# Designing a minibinder for a Hyphomicrobium pyrophosphokinase

The target is 2-amino-4-hydroxy-6-hydroxymethyldihydropteridine pyrophosphokinase from an unclassified Hyphomicrobium.

Target sequence: MPKALAGAKCLISLGANVPGRWGAPAATLRRAISILEQNQVFIAACSRIYRTPAHPGAGLMPNFYNAAVIVQTNLPPAGILRLLKKIERMAGRRIKPRWSARPLDLDLIDYGGRILNWPATTRVGSPLVLPHPFMHERGFVLLPLDEIAPHWRHPVLGISVGALIRRDPGLRRGIAQVGQLIL

Starting binder sequence: NDDDDDKEFFKMMEKIYKNYLSGGDEEELIKLIKDFIKFIIKVYKKDAGDNNDDLTEDDKEVMKAQYEWLLEQAKEALKKLKKKKKKKKQ

Modelled complex:
Amino acid sequence: MPKALAGAKCLISLGANVPGRWGAPAATLRRAISILEQNQVFIAACSRIYRTPAHPGAGLMPNFYNAAVIVQTNLPPAGILRLLKKIERMAGRRIKPRWSARPLDLDLIDYGGRILNWPATTRVGSPLVLPHPFMHERGFVLLPLDEIAPHWRHPVLGISVGALIRRDPGLRRGIAQVGQLIL
Amino acid sequence: NDDDDDKEFFKMMEKIYKNYLSGGDEEELIKLIKDFIKFIIKVYKKDAGDNNDDLTEDDKEVMKAQYEWLLEQAKEALKKLKKKKKKKKQ
């Protein structure tokens, strides 16, 4: 049996804002995808790259570049989370605090529809929360997901990505498609 | 002092955002962005000094790239504003 058919289907959100060890944000997102594939994570679908303003008044601060992927893996939730954190460290760390300078953010959005520790907690050392506690409020997560997983339903809220976006049209504000991830 | 630099950074950004969002004077916005660029260059020169003993050489290269990225965004915004102002006079 092919491993791609037997694994859990997961949604991962990617973000990059500033250069890291792998270069500019777009290159960083593409390298992260390559490393996932090298580590027992099958990439079933990739969104395009979206540009999200870091602040109102676009063009004055580094924009975020966001994407999403659908993956399939035999790694358990904690295992994939550890892999995502490892990839983030490989991409580089924030050198100057509080300027929103982060080379790479990888977020586990959904793991096979599982609900763990939901809703969100802000306590230090909080356990893994599934689905991601704030994904339904973030246009930069929802728009790339709508492209590649339009029928996915939030396992707690019971509504689709498209419905979440329609409920709050402001989630689209300032977000534009600007490039492709490598297939 | 990193805390003072961070406070000044956000203060300058707030002034720029308020001016931009209110449709304020383009000449003042150009001045604010120029001051912001000068500030970022000043802070980078300080951060690039030998005071950062806990940074590897790779960390220093990433820091340089991150400051250059921020400066390039600010310079591009300034260039666009100067072009817009020129078109209004024609």

All structures and binding outcomes here are computed predictions, not measurements.

## Gln66→Tyr

Is Gln66→Tyr in the binder's third helix predicted to weaken the interaction?

Yes, it is, so the starting design remains the template. Gln66 rests against the target's Val18 and Pro19 and hydrogen-bonds to the Pro19 backbone. The tyrosine variant has no reliable modeled pose, perhaps because a rigid ring cannot reproduce that fit.

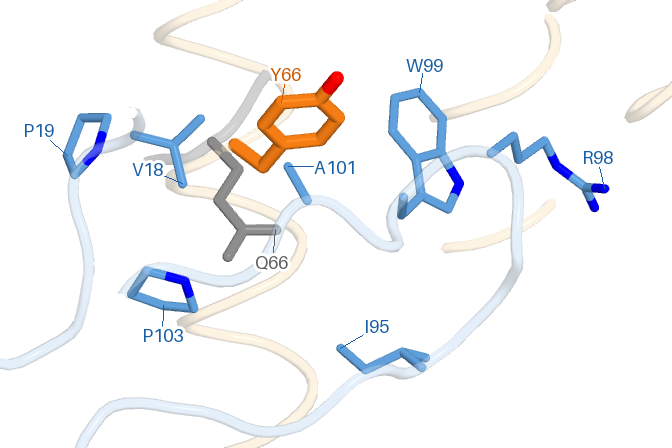
Gln66→Tyr near the target's Val18 and Pro19, with the old side chain gray, the new one orange and target residues blue. Only one of the repeated predictions is pictured each time, with dashes for its possible hydrogen bonds; some don't hold up in repeat predictions, and the text doesn't count them.

## Tyr17→Leu and Gln66→Gly

Is predicted binding tighter or looser after Tyr17→Leu with Gln66→Gly?

Much looser, and the pair is dropped. In the template, Tyr17 of the first helix lies against the target's His55 and Pro56; the variant cannot be placed with confidence. Glycine removes the side chain that meets the target's Pro19 and can destabilize a helix, but either mutation could be responsible.

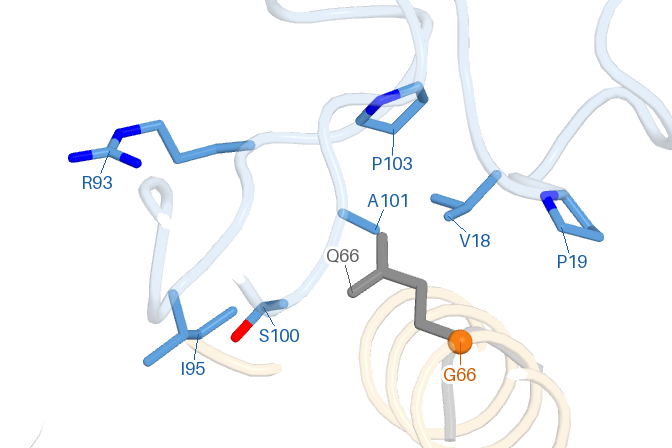
Gln66→Gly near the target's Val18, Pro19 and Ile95.

## Ile16→Val and Gln66→Glu

Should I prioritize Ile16→Val with Gln66→Glu when choosing which binders to make?

No, predicted binding falls sharply, and the pose is uncertain. Valine shortens a first-helix side chain that touches the target's Leu60. Glutamate keeps glutamine's shape but cannot donate a hydrogen bond to a backbone carbonyl. The effects are not separated, though all three replacements of Gln66 fit a need for its amide.

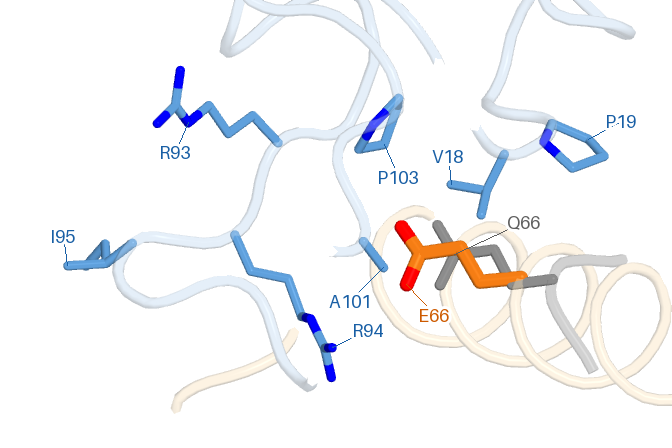
Gln66→Glu near the target's Val18, Pro19 and Arg93.

## Asp6→Asn

The Asp6→Asn variant and the template are predicted to bind about equally: true or false?

False; the variant is predicted to bind better and becomes the template. In the first helix, Asp6 forms a salt bridge with the target's Arg98 and a hydrogen bond to Trp99. Neutral Asn6 bonds to the target's Pro97 backbone instead.

The binder's Asp47 and Tyr67 now engage Arg98, and its Asp50 pairs with the target's Lys96, while its Phe9 and Ile16 lose contacts. The gain may reflect this rearrangement more than a preference for asparagine itself.

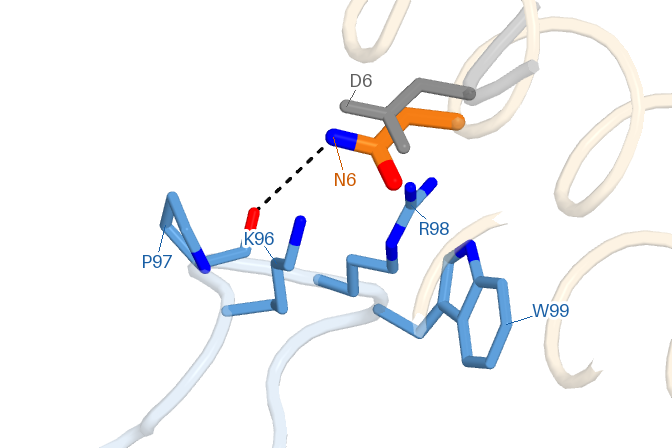
Asp6→Asn beside the target's Pro97, Arg98 and Trp99.

## Val62→Gly

Does Val62→Gly weaken the modeled interaction?

Yes, greatly, and valine stays. From the third helix, Val62 nestles against the target's Gly20, Arg21 and Ile95, whereas the glycine variant finds no convincing pose. Losing the side chain probably leaves a gap between two target loops and may also loosen the binder's helix.

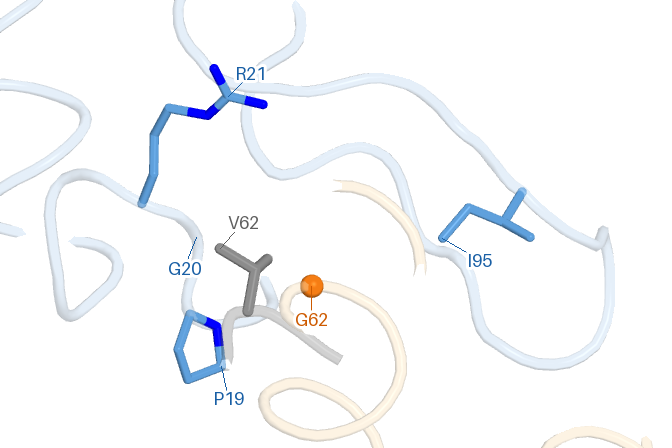
Val62→Gly near the target's Gly20, Arg21 and Ile95.

## Phe36→Val

Is binding expected to be tighter or looser after Phe36→Val?

Neither, really, so the template keeps phenylalanine. Phe36 in the second helix touches the target's Met61, while the smaller valine makes no lasting target contact. The binder's Tyr20 and Tyr67 gain packing, but the new polar contacts of its Asp47, Asp50 and Tyr67 disappear. Either these changes offset one another or the lost contacts contribute little.

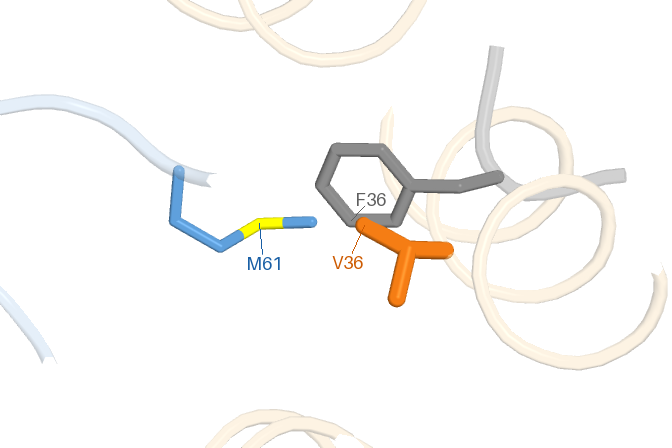
Phe36→Val beside the target's Met61.

## Tyr17→Leu and Phe39→Tyr

Does Tyr17→Leu with Phe39→Tyr deserve priority?

No, predicted binding falls and the pair is set aside. The template's Tyr17 leans on the target's His55, and its second-helix Phe39 only grazes the target's Trp99. The variant has no dependable pose to explain the loss. Leucine offers no polar group at position 17, but the added hydroxyl at position 39 could also be the cause.

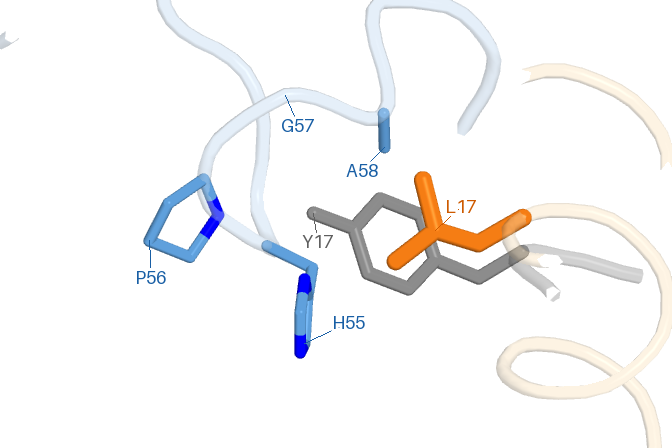
Tyr17→Leu near the target's His55, Pro56, Gly57 and Ala58.

## Asn6→Met

True or false: Asn6→Met leaves predicted binding about where it is?

False; the variant is predicted to bind far worse, so asparagine stays. Asn6 hydrogen-bonds to the target's Pro97 backbone, and with methionine the binder's placement becomes uncertain. Both aspartate and asparagine make polar contacts with this loop, suggesting that a long, nonpolar side chain is a poor match.

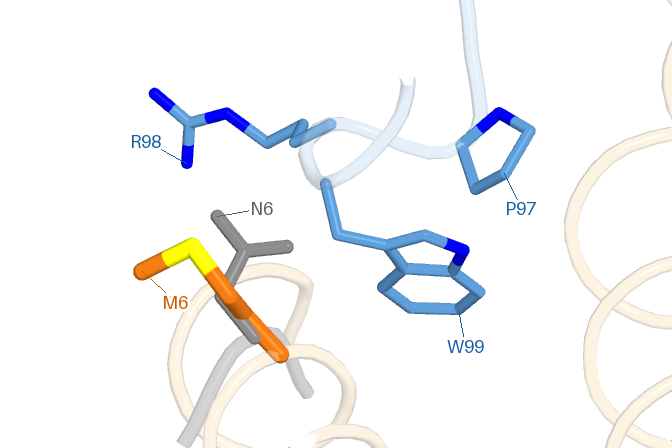
Asn6→Met beside the target's Pro97, Arg98 and Trp99.

## Tyr17→Asp

Is Tyr17→Asp predicted to weaken the interaction?

No, the modeled interaction tightens, and this variant becomes the template. Tyrosine's packing against the target's His55 gives way to a hydrogen bond between Asp17 and the target's Ala58 backbone. A short carboxylate is well suited to accepting such a bond from an exposed loop.

The binder's Phe9 regains the target's Met61, and its Ile16 and Phe36 meet Leu60. Its Asp47, Trp69 and Tyr67 lose contacts, so better seating of this loop apparently outweighs those losses.

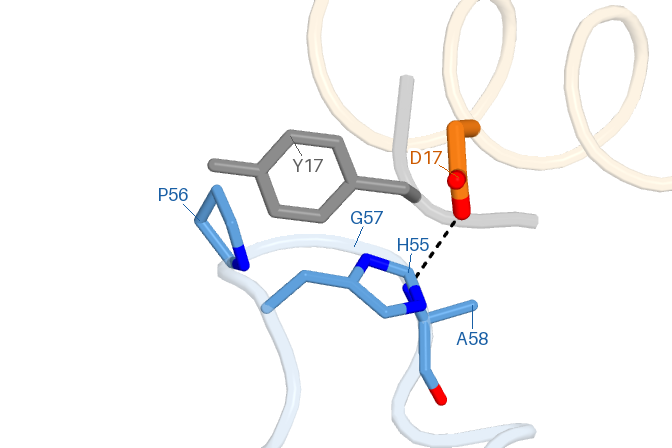
Tyr17→Asp near the target's His55, Pro56, Gly57 and Ala58.

## Phe9→Leu and Ile40→Leu

Do Phe9→Leu and Ile40→Leu together make predicted binding tighter or looser?

Far looser, and neither is kept. The binder's Phe9 contacts the target's Met61 and Trp99, and Ile40 meets the same tryptophan from the second helix. The variant yields no trustworthy pose. Both replacements are hydrophobic, so shape probably matters here, although the loss cannot be assigned to either alone.

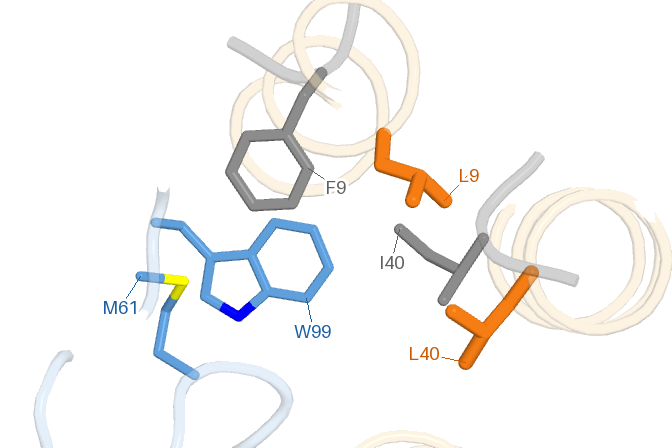
Phe9→Leu and Ile40→Leu near the target's Met61 and Trp99.

## Asp17→Ser

Should Asp17→Ser move up my list of binders to make?

No, binding is expected to fall, and aspartate stays. Serine loses the hydrogen bond to the target's Ala58 backbone and merely brushes Gly57. Despite some new contacts elsewhere, the binder's Phe9, Met13 and Phe36 lose packing on the target's Leu60 or Met61. Being small and polar seems insufficient; aspartate's reach or charge probably helps hold the loop.

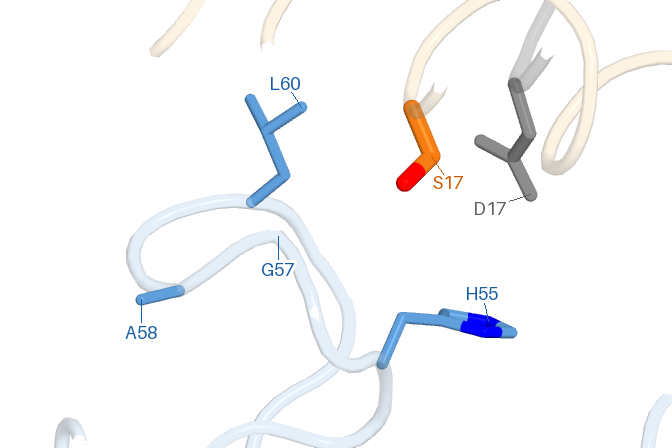
Asp17→Ser near the target's His55, Gly57, Ala58 and Leu60.

## Asp59→Tyr and Trp69→Ile

A variant with Asp59→Tyr and Trp69→Ile is predicted to bind about as well as the template: true or false?

False; it is predicted to bind much worse and is discarded. Both positions lie in the third helix. Tyr59 still touches the target's Ile95 but loses aspartate's salt bridges to Arg21 and Arg93.

Trp69 hydrogen-bonds to the target's Asn17 backbone and spreads across Val18, Pro19, Ala24, Pro25 and Pro62; isoleucine reaches only Pro19 and Pro62. The lost charge pairing and the lost ring are both plausible causes.

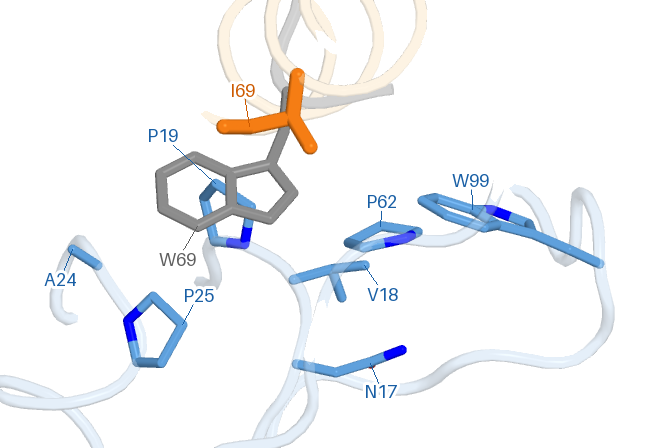
Trp69→Ile among the target's Asn17, Val18, Pro19, Ala24, Pro25 and Pro62.

## Leu70→Met and Gln73→Tyr

Do Leu70→Met and Gln73→Tyr weaken the computed interaction?

No, it is predicted to tighten, and both third-helix mutations enter the template. Leu70 touches the target's Met61 and Pro62, whereas the longer, flexible methionine spans Pro62 and Trp99. Tyr73 keeps glutamine's packing on Met61 and Pro62, gives up Leu60, and trades a backbone hydrogen bond at the target's Gly59 for one at Asn63.

The binder's Asn6 also gains packing on Trp99, while its Met13 and Asp59 lose contacts. Fuller coverage of Trp99 may help, but neither mutation can be credited alone.

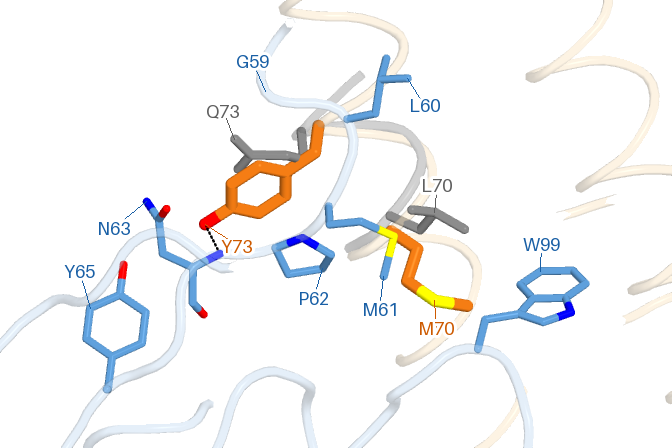
Gln73→Tyr and Leu70→Met near the target's Met61, Pro62, Asn63 and Trp99.

## Asn6→Asp and Met13→Val

Is modeled binding tighter or looser after Asn6→Asp with Met13→Val?

Tighter, and both are carried forward. In this template, Asn6 hydrogen-bonds to the target's Arg98 and Trp99. Aspartate turns the Arg98 contact into a salt bridge and keeps the bond and packing with Trp99. Further along the first helix, Val13 touches the target's Met61 just as methionine does.

The salt bridge is a tempting explanation, but the opposite swap at position 6 improves the prediction for the starting design. Either the preference depends on the surrounding residues or Val13 supplies the gain.

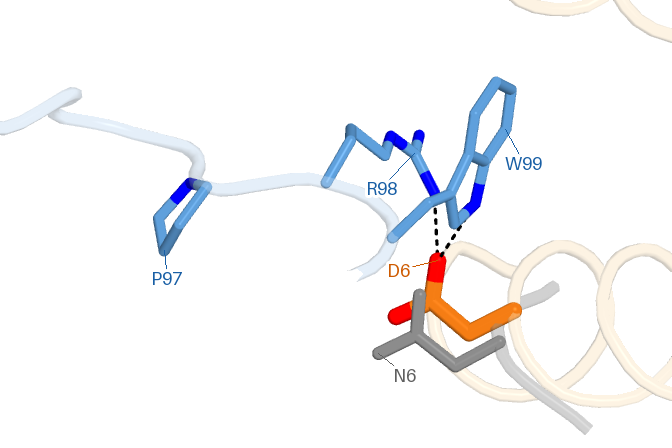
Asn6→Asp beside the target's Pro97, Arg98 and Trp99.

## Asp58→Tyr

Is Asp58→Tyr worth prioritizing?

No, predicted binding drops, and the template is unchanged. Asp58 in the third helix hardly reaches the target's Arg21, while tyrosine lies against it and bonds to its backbone. However, the binder's Val62 loses Arg21, and its Val13 and Leu21 lose the target's Met61 and Pro56, respectively. The ring may win its contacts by displacing more useful ones.

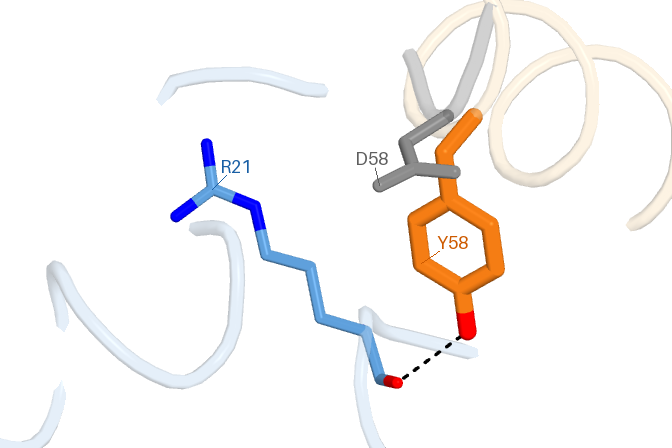
Asp58→Tyr beside the target's Arg21.

## Tyr73→Thr

True or false: the Tyr73→Thr variant and the template have about equal predicted binding?

True, and the template keeps tyrosine. Threonine loses the packing and backbone hydrogen bond at the target's Asn63, but retains Met61 and Pro62 and adds Leu60. The binder's Asp47 also picks up the target's Lys96. The ring and its bond thus appear dispensable, hinting that Met70 matters to the earlier paired gain.

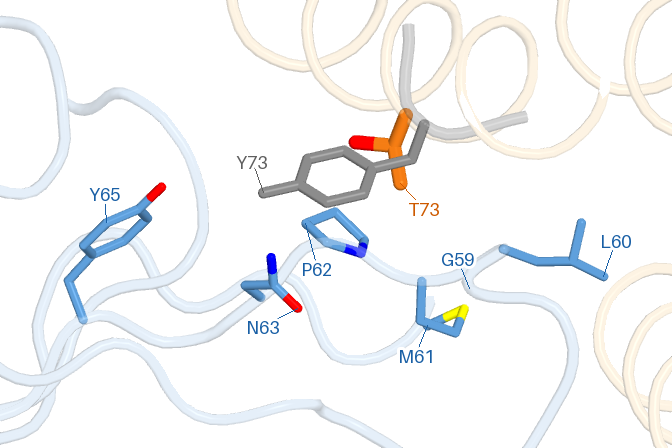
Tyr73→Thr near the target's Leu60, Met61, Pro62 and Asn63.

## What the target wants from a binder

The best design overall carries Met13→Val, Tyr17→Asp, Leu70→Met and Gln73→Tyr, with position 6 back at aspartate. It has a confidently modeled interface and is predicted to bind far better than the start.

Final binder sequence: NDDDDDKEFFKMVEKIDKNYLSGGDEEELIKLIKDFIKFIIKVYKKDAGDNNDDLTEDDKEVMKAQYEWMLEYAKEALKKLKKKKKKKKQ

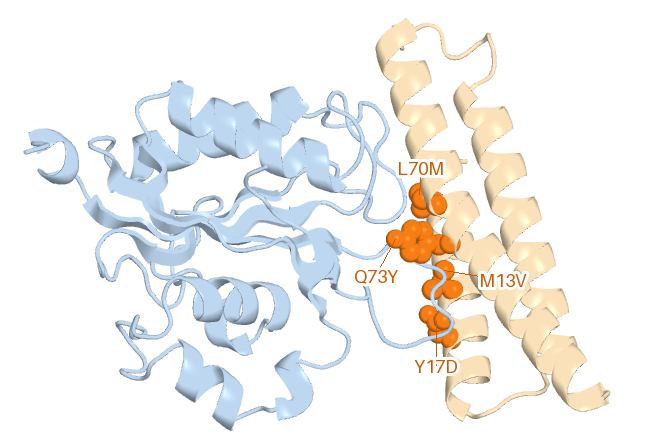
The final complex, with the target pale blue, the binder pale orange and side chains that differ from the start as orange spheres.

Along the target's loop from Asn17 to Arg21, the predictions favor the binder's original third-helix residues: an amide at Gln66 and a compact hydrophobe at Val62. They also support keeping the broad ring of Trp69 and the acid of Asp59, though these are tested only together.

Around the target's Leu60, Met61, Pro62 and Trp99, they favor well-fitted hydrophobic packing, supplied by the binder's Phe9, Val13, Ile40 and Met70. Binder positions 36 and 73 tolerate smaller side chains.

Short polar residues suit the nearby loop edges: aspartate at binder position 17 for the target's Ala58 backbone, and aspartate or asparagine at position 6 for the Pro97 to Trp99 stretch.

The predictions argue against replacing Gln66, putting glycine at 62, methionine at 6 or serine at 17, and swapping Phe9 and Ile40 together for leucine. They also disfavor tyrosine at 58, where new local contacts come with losses across the interface.